# Side-chain replacements in a minibinder against a PD(D/E)XK endonuclease domain-containing protein

The target was a PD(D/E)XK endonuclease domain-containing protein, or possibly one domain of it. Its site comprised a helical face bearing both nonpolar and charged residues, an adjoining loop and a strand phenylalanine.

Target sequence: MAHETQITGAISELTAAKLMMEGMGWEVAKPLVPEVYDFLARDPVSGKAFRIQVKTLRIRTDRDNALVIYAKKGNGKPYTKDEIDYIVGVDGTRAFMFECEGLTEYWSTEQTAKKRWIELTAV

Starting binder sequence: HKSFEEQRREAVPSGDERIFMRFLKSVVRARLRNREAGNYERAHYLFGLALLSLILFERVMAAQ

Backbone model:
């Protein structure tokens, strides 16, 4: 039986795919066999394709409601630029997209994230 | 005051949303079981079903 956090993460993947397709107009492909990335996504305007890793965004109420995405692999190591182009952090029906920088954690504030990260929202 | 997005995030789901989320979670659980078992084609089918269902549900709710 799947753990609740695994279910939440899987729903975050669905939300990210929906937002990339509906909010950005990107072409989204899911690997048949599991890869280090969750999706390959292509921006039809530029023609470029990107490797996308999806994470659930968390709000740290103990840190002034800071936004955080924890980006560790199962072995405790970070995702690297050689593996992943963008990370999508999902918060309910919205998400933030930002470049993979090899960090295990990505922190922001609500205001800063809206300025520095790409916010994805439904329609 | 809370932002519109914060208010929506904290709102109690409607009965339709609650029923849909129960269905969605059941499909997701089946997907995860199949992926763990190495049944990647079936897991992939279930991912597509879940995604299509999510898109359709939100379009139906927006039309009401």
């Amino acid at each position: 039986m799947a753990h609740e956090t695994q279910i939440t993460g899987a729903i975050s993947e669905l939300t990210a795919a929906k937002l990339m397709m509906e909010g950005m107009g990107w072409e989204v492909a899911k690997p048949l066999v599991p890869e280090v990335y969750d999706f390959l996504a292509r921006d039809p305007v530029s023609g470029k394709a990107f490797r996308i890793q999806v994470k659930t965004l968390r709000i740290r109420t103990d840190r002034d409601n800071a936004l955080v995405i924890y980006a560790k692999k199962g072995n405790g190591k970070p995702y690297t630029k050689d593996e992943i182009d963008y990370i999508v952090g999902v918060d309910g029906t919205r998400a933030f997209m930002f470049e993979c920088e090899g960090l295990t954690e990505y922190w922001s504030t609500e205001q800063t994230a809206k300025k520095r990260w790409i916010e994805l929202t439904a329609v | 005051h809370k932002s519109f997005e914060e208010q929506r995030r904290e709102a109690v789901p409607s009965g339709d949303e609650r029923i849909f989320m129960r269905f969605l979670k059941s499909v997701v659980r089946a997907r995860l079981r199949n992926r763990e078992a190495g049944n990647y084609e079936r897991a992939h089918y279930l991912f597509g079903l879940a995604l299509l269902s999510l898109i359709l549900f939100e379009r139906v709710m927006a039309a009401q």

The 64-residue binder met this site with its second and third helices. Each mutant was compared with its parent, the best design at that point. All structures and binding effects described here were computed, and none should be taken as an experimental result.

## Leu32 to Phe and Leu54 to Phe

Replacing binder Leu32 and Leu54 with Phe produced a large predicted loss. Phe32 kept target Ala2 and Gln6 but lost Ile7, while Phe54 kept target Leu14 and exchanged Lys18 for Ile11 and Thr15. Binder Arg31 also lost its salt bridge to target Glu13. The rings may have shifted the helices, but neither could be blamed alone.

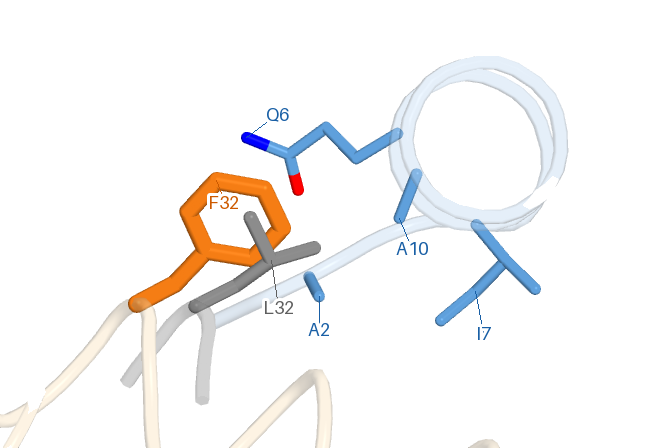
Leu32 to Phe, with the old side chain gray, the new one orange, and target Ala2, Gln6, Ile7 and Ala10 blue. Throughout, dashed lines are the polar contacts of just the one model drawn; the text counts only contacts that most of the models share.

## Arg31 to Tyr

Arg31 to Tyr, in the second helix, was favored by the calculation and carried forward. Arginine had formed a salt bridge with target Glu13 but lay near the positive Lys30; tyrosine only grazed these residues and Ala10. Binder His44 gained a hydrogen bond to the target Lys30 backbone, and binder Phe47 reached Glu13. Relieving charge repulsion may have let these neighbors settle.

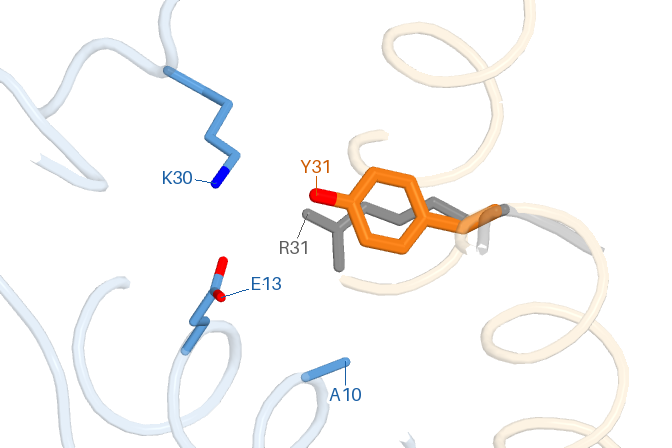
Arg31 to Tyr beside target Ala10, Glu13 and Lys30.

## Leu51 to Phe

A predicted loss followed Leu51 to Phe in the third helix. The ring retained leucine's contacts with target Leu14, Ala17 and Met21 and added Lys18. The contacts did not explain the loss, though a rigid ring may fit this patch less comfortably.

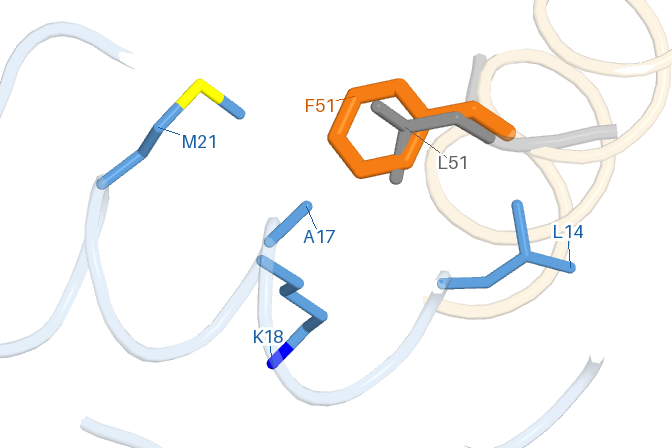
Leu51 to Phe among target Leu14, Ala17, Lys18 and Met21.

## Arg29 to Ile and Tyr31 to Ala

Arg29 to Ile with Tyr31 to Ala was strongly disfavored. In the parent, Arg29 rested against target Ile7 and Tyr31 lay near target Ala10. The mutant could not be placed reliably on the target, and the two effects could not be separated.

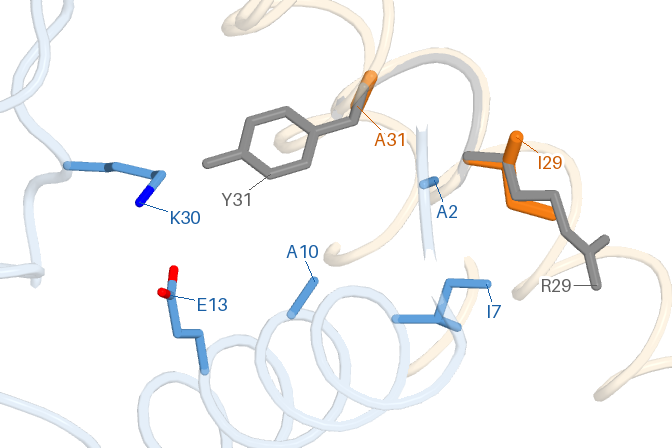
Arg29 to Ile and Tyr31 to Ala, with target Ala2, Ile7, Ala10, Glu13 and Lys30.

## Phe47 to Tyr and Leu54 to Ile

The calculation disfavored Phe47 to Tyr combined with Leu54 to Ile. Tyr47 kept target Leu14, Lys30 and Phe39 and now hydrogen-bonded to Glu13, while Ile54 preserved contact with target Leu14 and Lys18. Binder His44, however, lost its bond to the target backbone, a possible cost of either replacement.

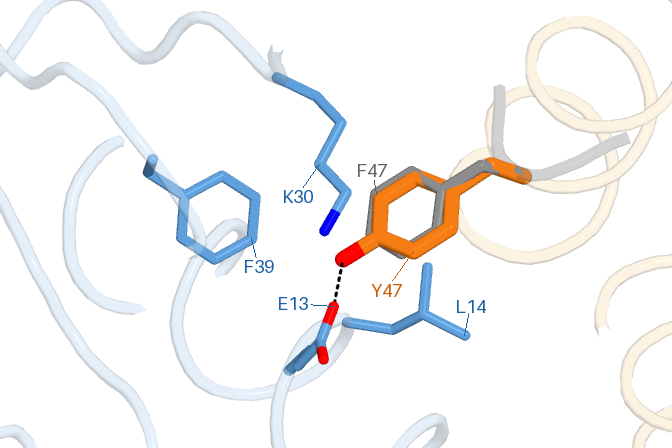
Phe47 to Tyr near target Glu13, Leu14, Lys30 and Phe39.

## Lys25 to Met

Lys25 to Met, in the second helix, gave a predicted loss. Lysine had laid its hydrocarbon stem along target Ile7 and Ile11 and paired its charge with Glu4; methionine retained only Ile11. Salt bridges also rearranged elsewhere, but lysine's mixed character probably suited this position better.

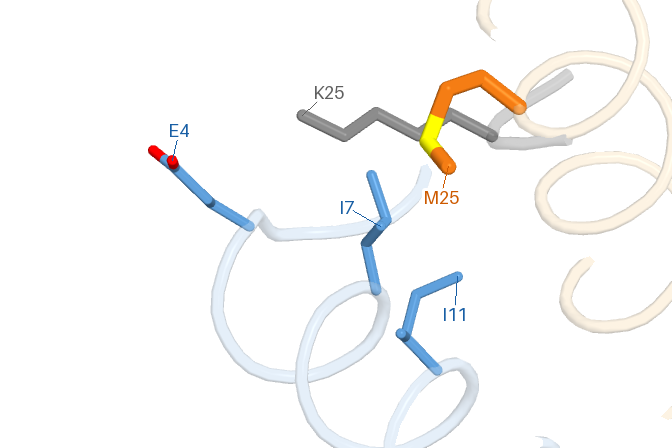
Lys25 to Met with target Glu4, Ile7 and Ile11.

## Glu41 to Val

Glu41 to Val left the prediction essentially unchanged, and the parent was kept. From the third helix, both side chains only brushed Leu32 of the target loop, suggesting that charge mattered little here.

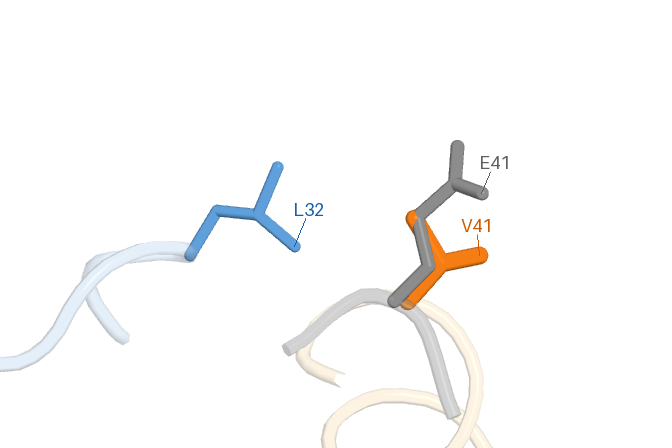
Glu41 to Val beside target Leu32.

## Glu36 to Asp and Glu58 to Thr

Together, Glu36 to Asp and Glu58 to Thr brought a predicted gain, and both entered the parent. The shorter Asp36 gave up a hydrogen bond to target Gln6. Thr58, late in the third helix, still touched target Lys18 but lost the salt bridge. These lost interactions did not account for the gain, and neither replacement was tested alone.

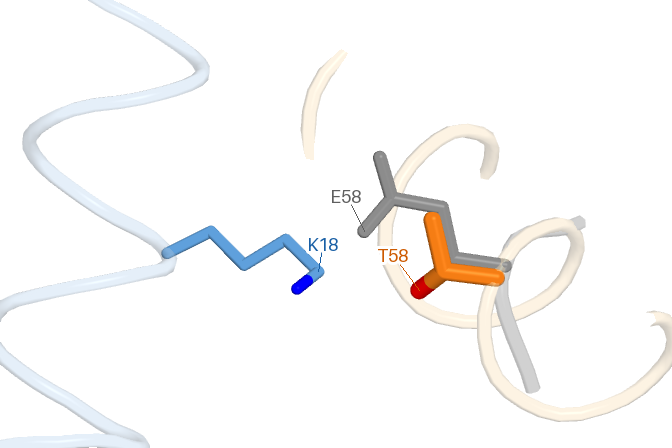
Glu58 to Thr beside target Lys18.

## Arg35 to Ser

Arg35 to Ser was disfavored. Arginine had reached from the second helix to Pro34 in the target loop, which serine scarcely touched. Length presumably helped to span that gap.

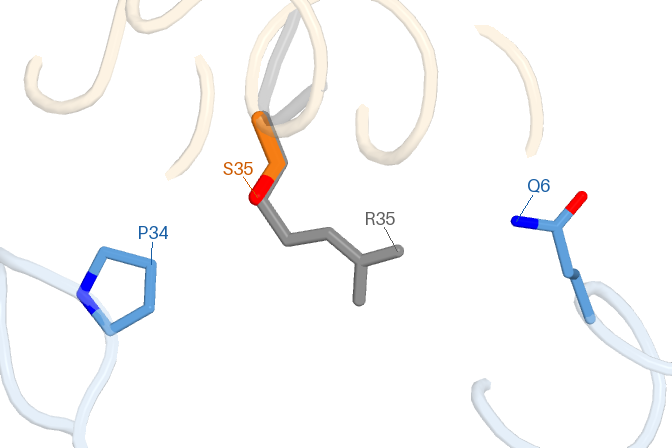
Arg35 to Ser with target Gln6 and Pro34.

## His44 to Trp

His44 to Trp caused a large predicted loss. Histidine, on the third helix, had nestled against target Lys30 and Leu32, whereas the mutant yielded no dependable binding arrangement. The larger indole may not have fitted beside the loop.

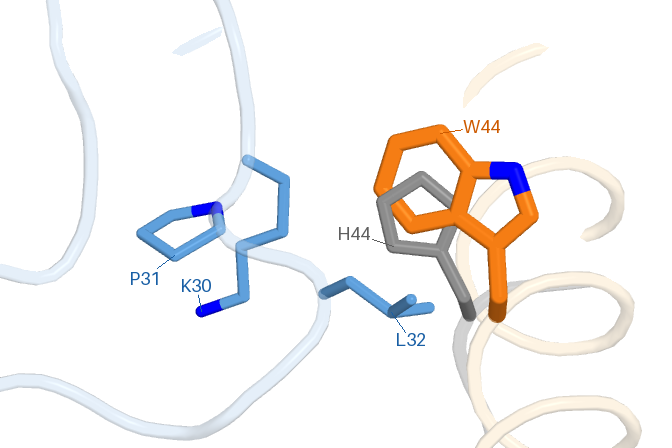
His44 to Trp laid onto the earlier design's pose, with target Lys30, Pro31 and Leu32.

## Phe47 to Ala

The calculation strongly disfavored Phe47 to Ala. The ring had contacted target Glu13, Leu14, Lys30 and Phe39, spanning helix, loop and strand. With only a methyl group there, the binder's placement became uncertain, consistent with the removal of a central anchor.

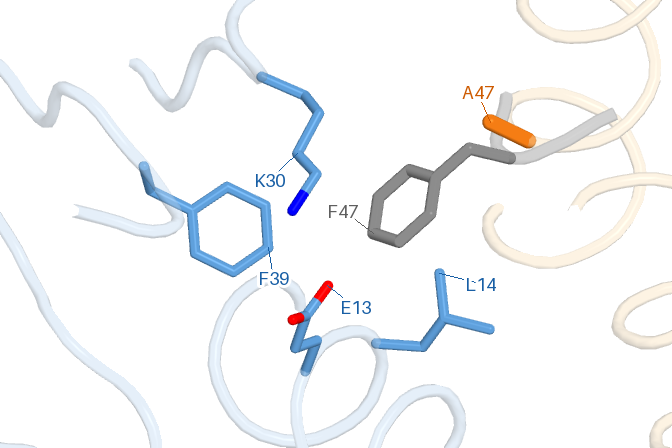
Phe47 to Ala among target Glu13, Leu14, Lys30 and Phe39.

## Arg9 to Lys and Leu32 to Ile

Arg9 to Lys with Leu32 to Ile was neutral in the calculation and was not retained. Neither residue at position 9, in the first helix, engaged the target consistently. Ile32 kept target Gln6 and Ile7 and added Ala2, so another branched aliphatic residue appeared acceptable.

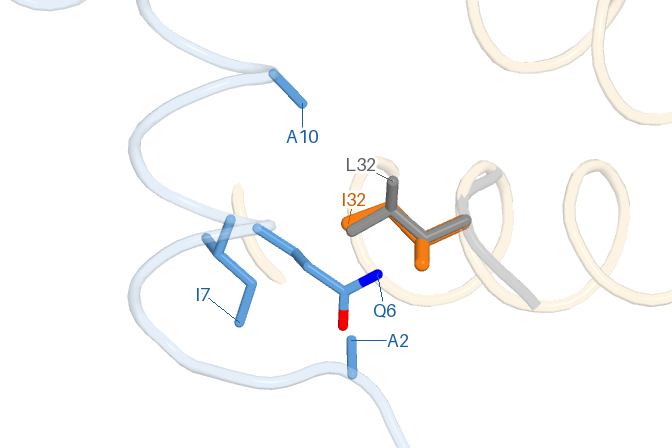
Leu32 to Ile near target Ala2, Gln6, Ile7 and Ala10.

## Phe47 to Trp

Phe47 to Trp made no appreciable predicted difference, so phenylalanine stayed. Tryptophan hydrogen-bonded to target Glu13 and reached Ala17 but left Phe39, while binder Leu51 lost target Met21. These changes may have offset one another.

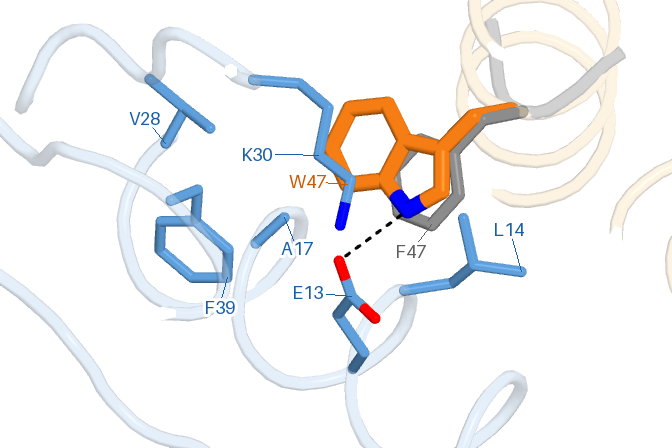
Phe47 to Trp with target Glu13, Leu14, Ala17, Val28, Lys30 and Phe39.

## Tyr45 to Arg

Tyr45 to Arg was neither favored nor disfavored, and it was not kept. Neither side chain at this third-helix position made lasting contact with the target.

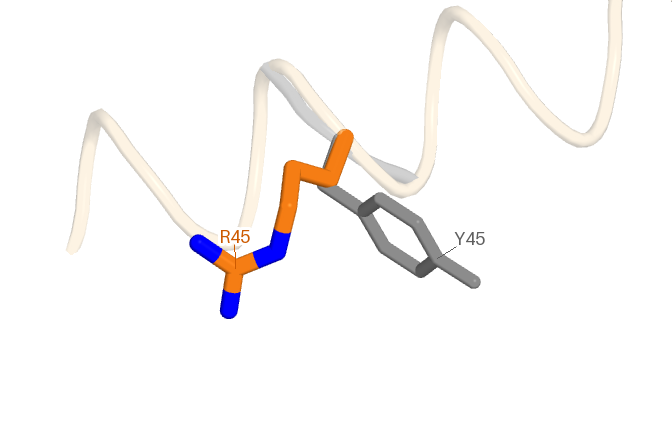
Tyr45 to Arg, with no target residue close enough to draw.

## Ala50 to Tyr

A large predicted loss accompanied Ala50 to Tyr. Alanine's methyl group had sat against target Leu14, and no reliable complex emerged for the mutant. The third helix probably approached too closely here to admit a ring.

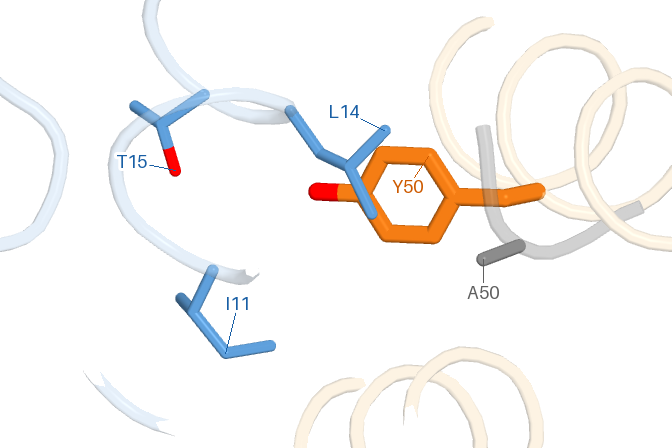
Ala50 to Tyr with target Ile11, Leu14 and Thr15.

## Ile55 to Asp

Ile55 to Asp, in the third helix, was strongly disfavored. Nonpolar contact with target Lys18 gave way to a salt bridge, but the carboxylate also approached the negative Glu22, and binder Leu51 lost target Ala17 and Met21. Repulsion and poorer packing plausibly outweighed the new charge pair.

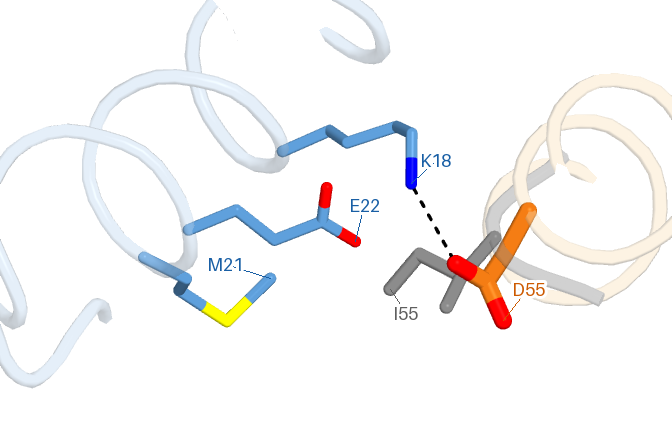
Ile55 to Asp near target Lys18, Met21 and Glu22.

## Ile55 to Tyr

Ile55 to Tyr also gave a large predicted loss. The ring lay against target Glu22 instead of Lys18. Since tyrosine is uncharged, the problem it shared with aspartate may have been the loss of a compact aliphatic contact with the lysine stem.

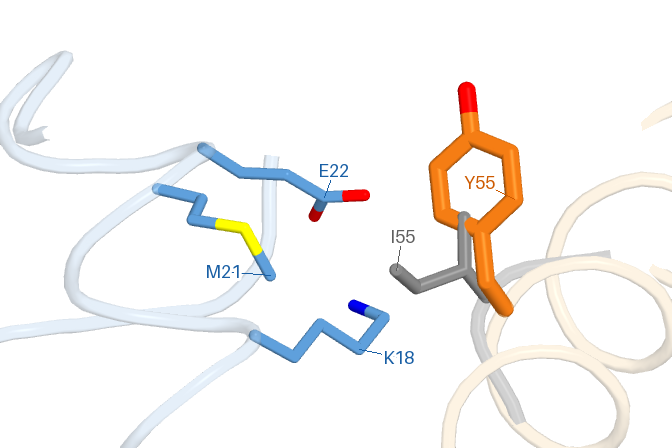
Ile55 to Tyr near target Lys18, Met21 and Glu22.

## Leu32 to Met

Binder Leu32 to Met was disfavored by the calculation. Both residues touched target Gln6 and Ile7, so the contacts offered no explanation. Flexible methionine may have been costlier to order than leucine or isoleucine.

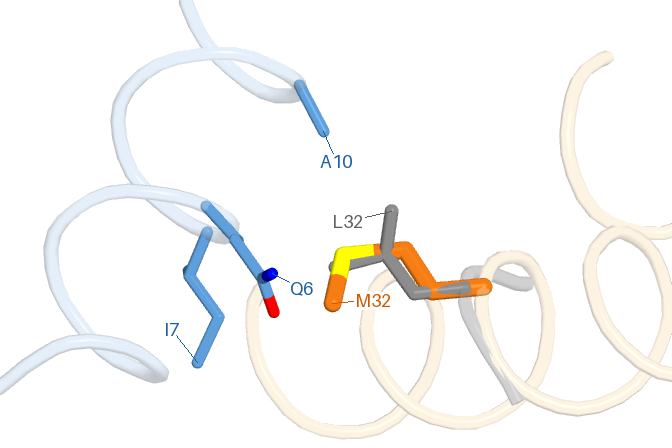
Leu32 to Met beside target Gln6, Ile7 and Ala10.

## Leu52 to Arg

Leu52 to Arg produced a predicted gain and was retained. Neither residue at this third-helix position held a persistent target contact. The benefit was presumably indirect, perhaps from placing a charge on a surface open to solvent.

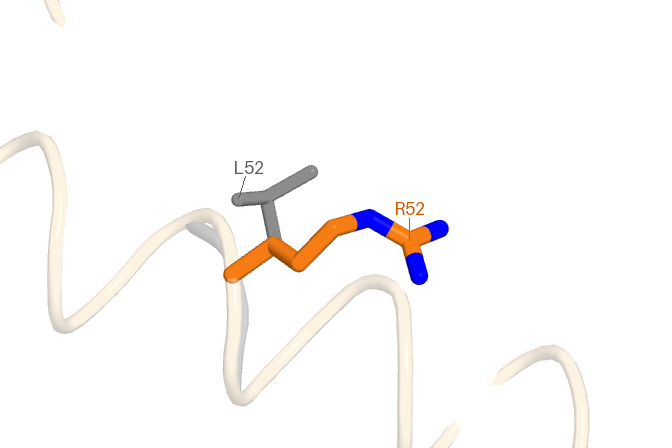
Leu52 to Arg, with no target residue close enough to draw.

## The design with Tyr31, Asp36, Arg52 and Thr58

The best design combined Arg31 to Tyr, Glu36 to Asp, Leu52 to Arg and Glu58 to Thr. It showed a large predicted gain over the start and a confidently modelled interface.

Final binder sequence: HKSFEEQRREAVPSGDERIFMRFLKSVVRAYLRNRDAGNYERAHYLFGLALRSLILFTRVMAAQ

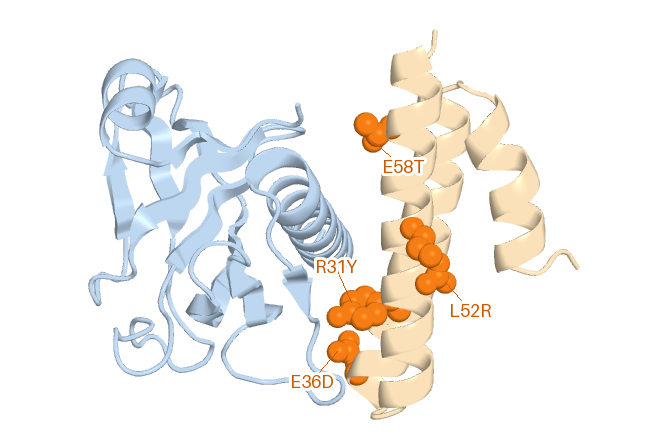
The final complex, with the target pale blue, the binder pale orange and side chains that differ from the start as orange spheres.

The predictions favored a mostly nonpolar third-helix face over target Leu14, Ala17, Met21 and the stem of Lys18. On the binder, this meant Phe or Trp at 47, a small Ala50, and aliphatic Leu51, Leu54 and Ile55. Binder Tyr40 and His44 met the target loop, and Arg was preferred to Ser at 35. Binder Lys25, Val28, Arg29 and a branched residue at 32 covered target Ile7, while Tyr was preferred to Arg at 31, near target Lys30.

The calculations weighed against larger rings at binder positions 44, 50, 51 and 55, alanine at 47, aspartate at 55, and methionine at 25 or 32. An added hydrogen bond or salt bridge did not guarantee a predicted gain. The favored mutants kept the central nonpolar side chains and altered positions around or outside that contact surface.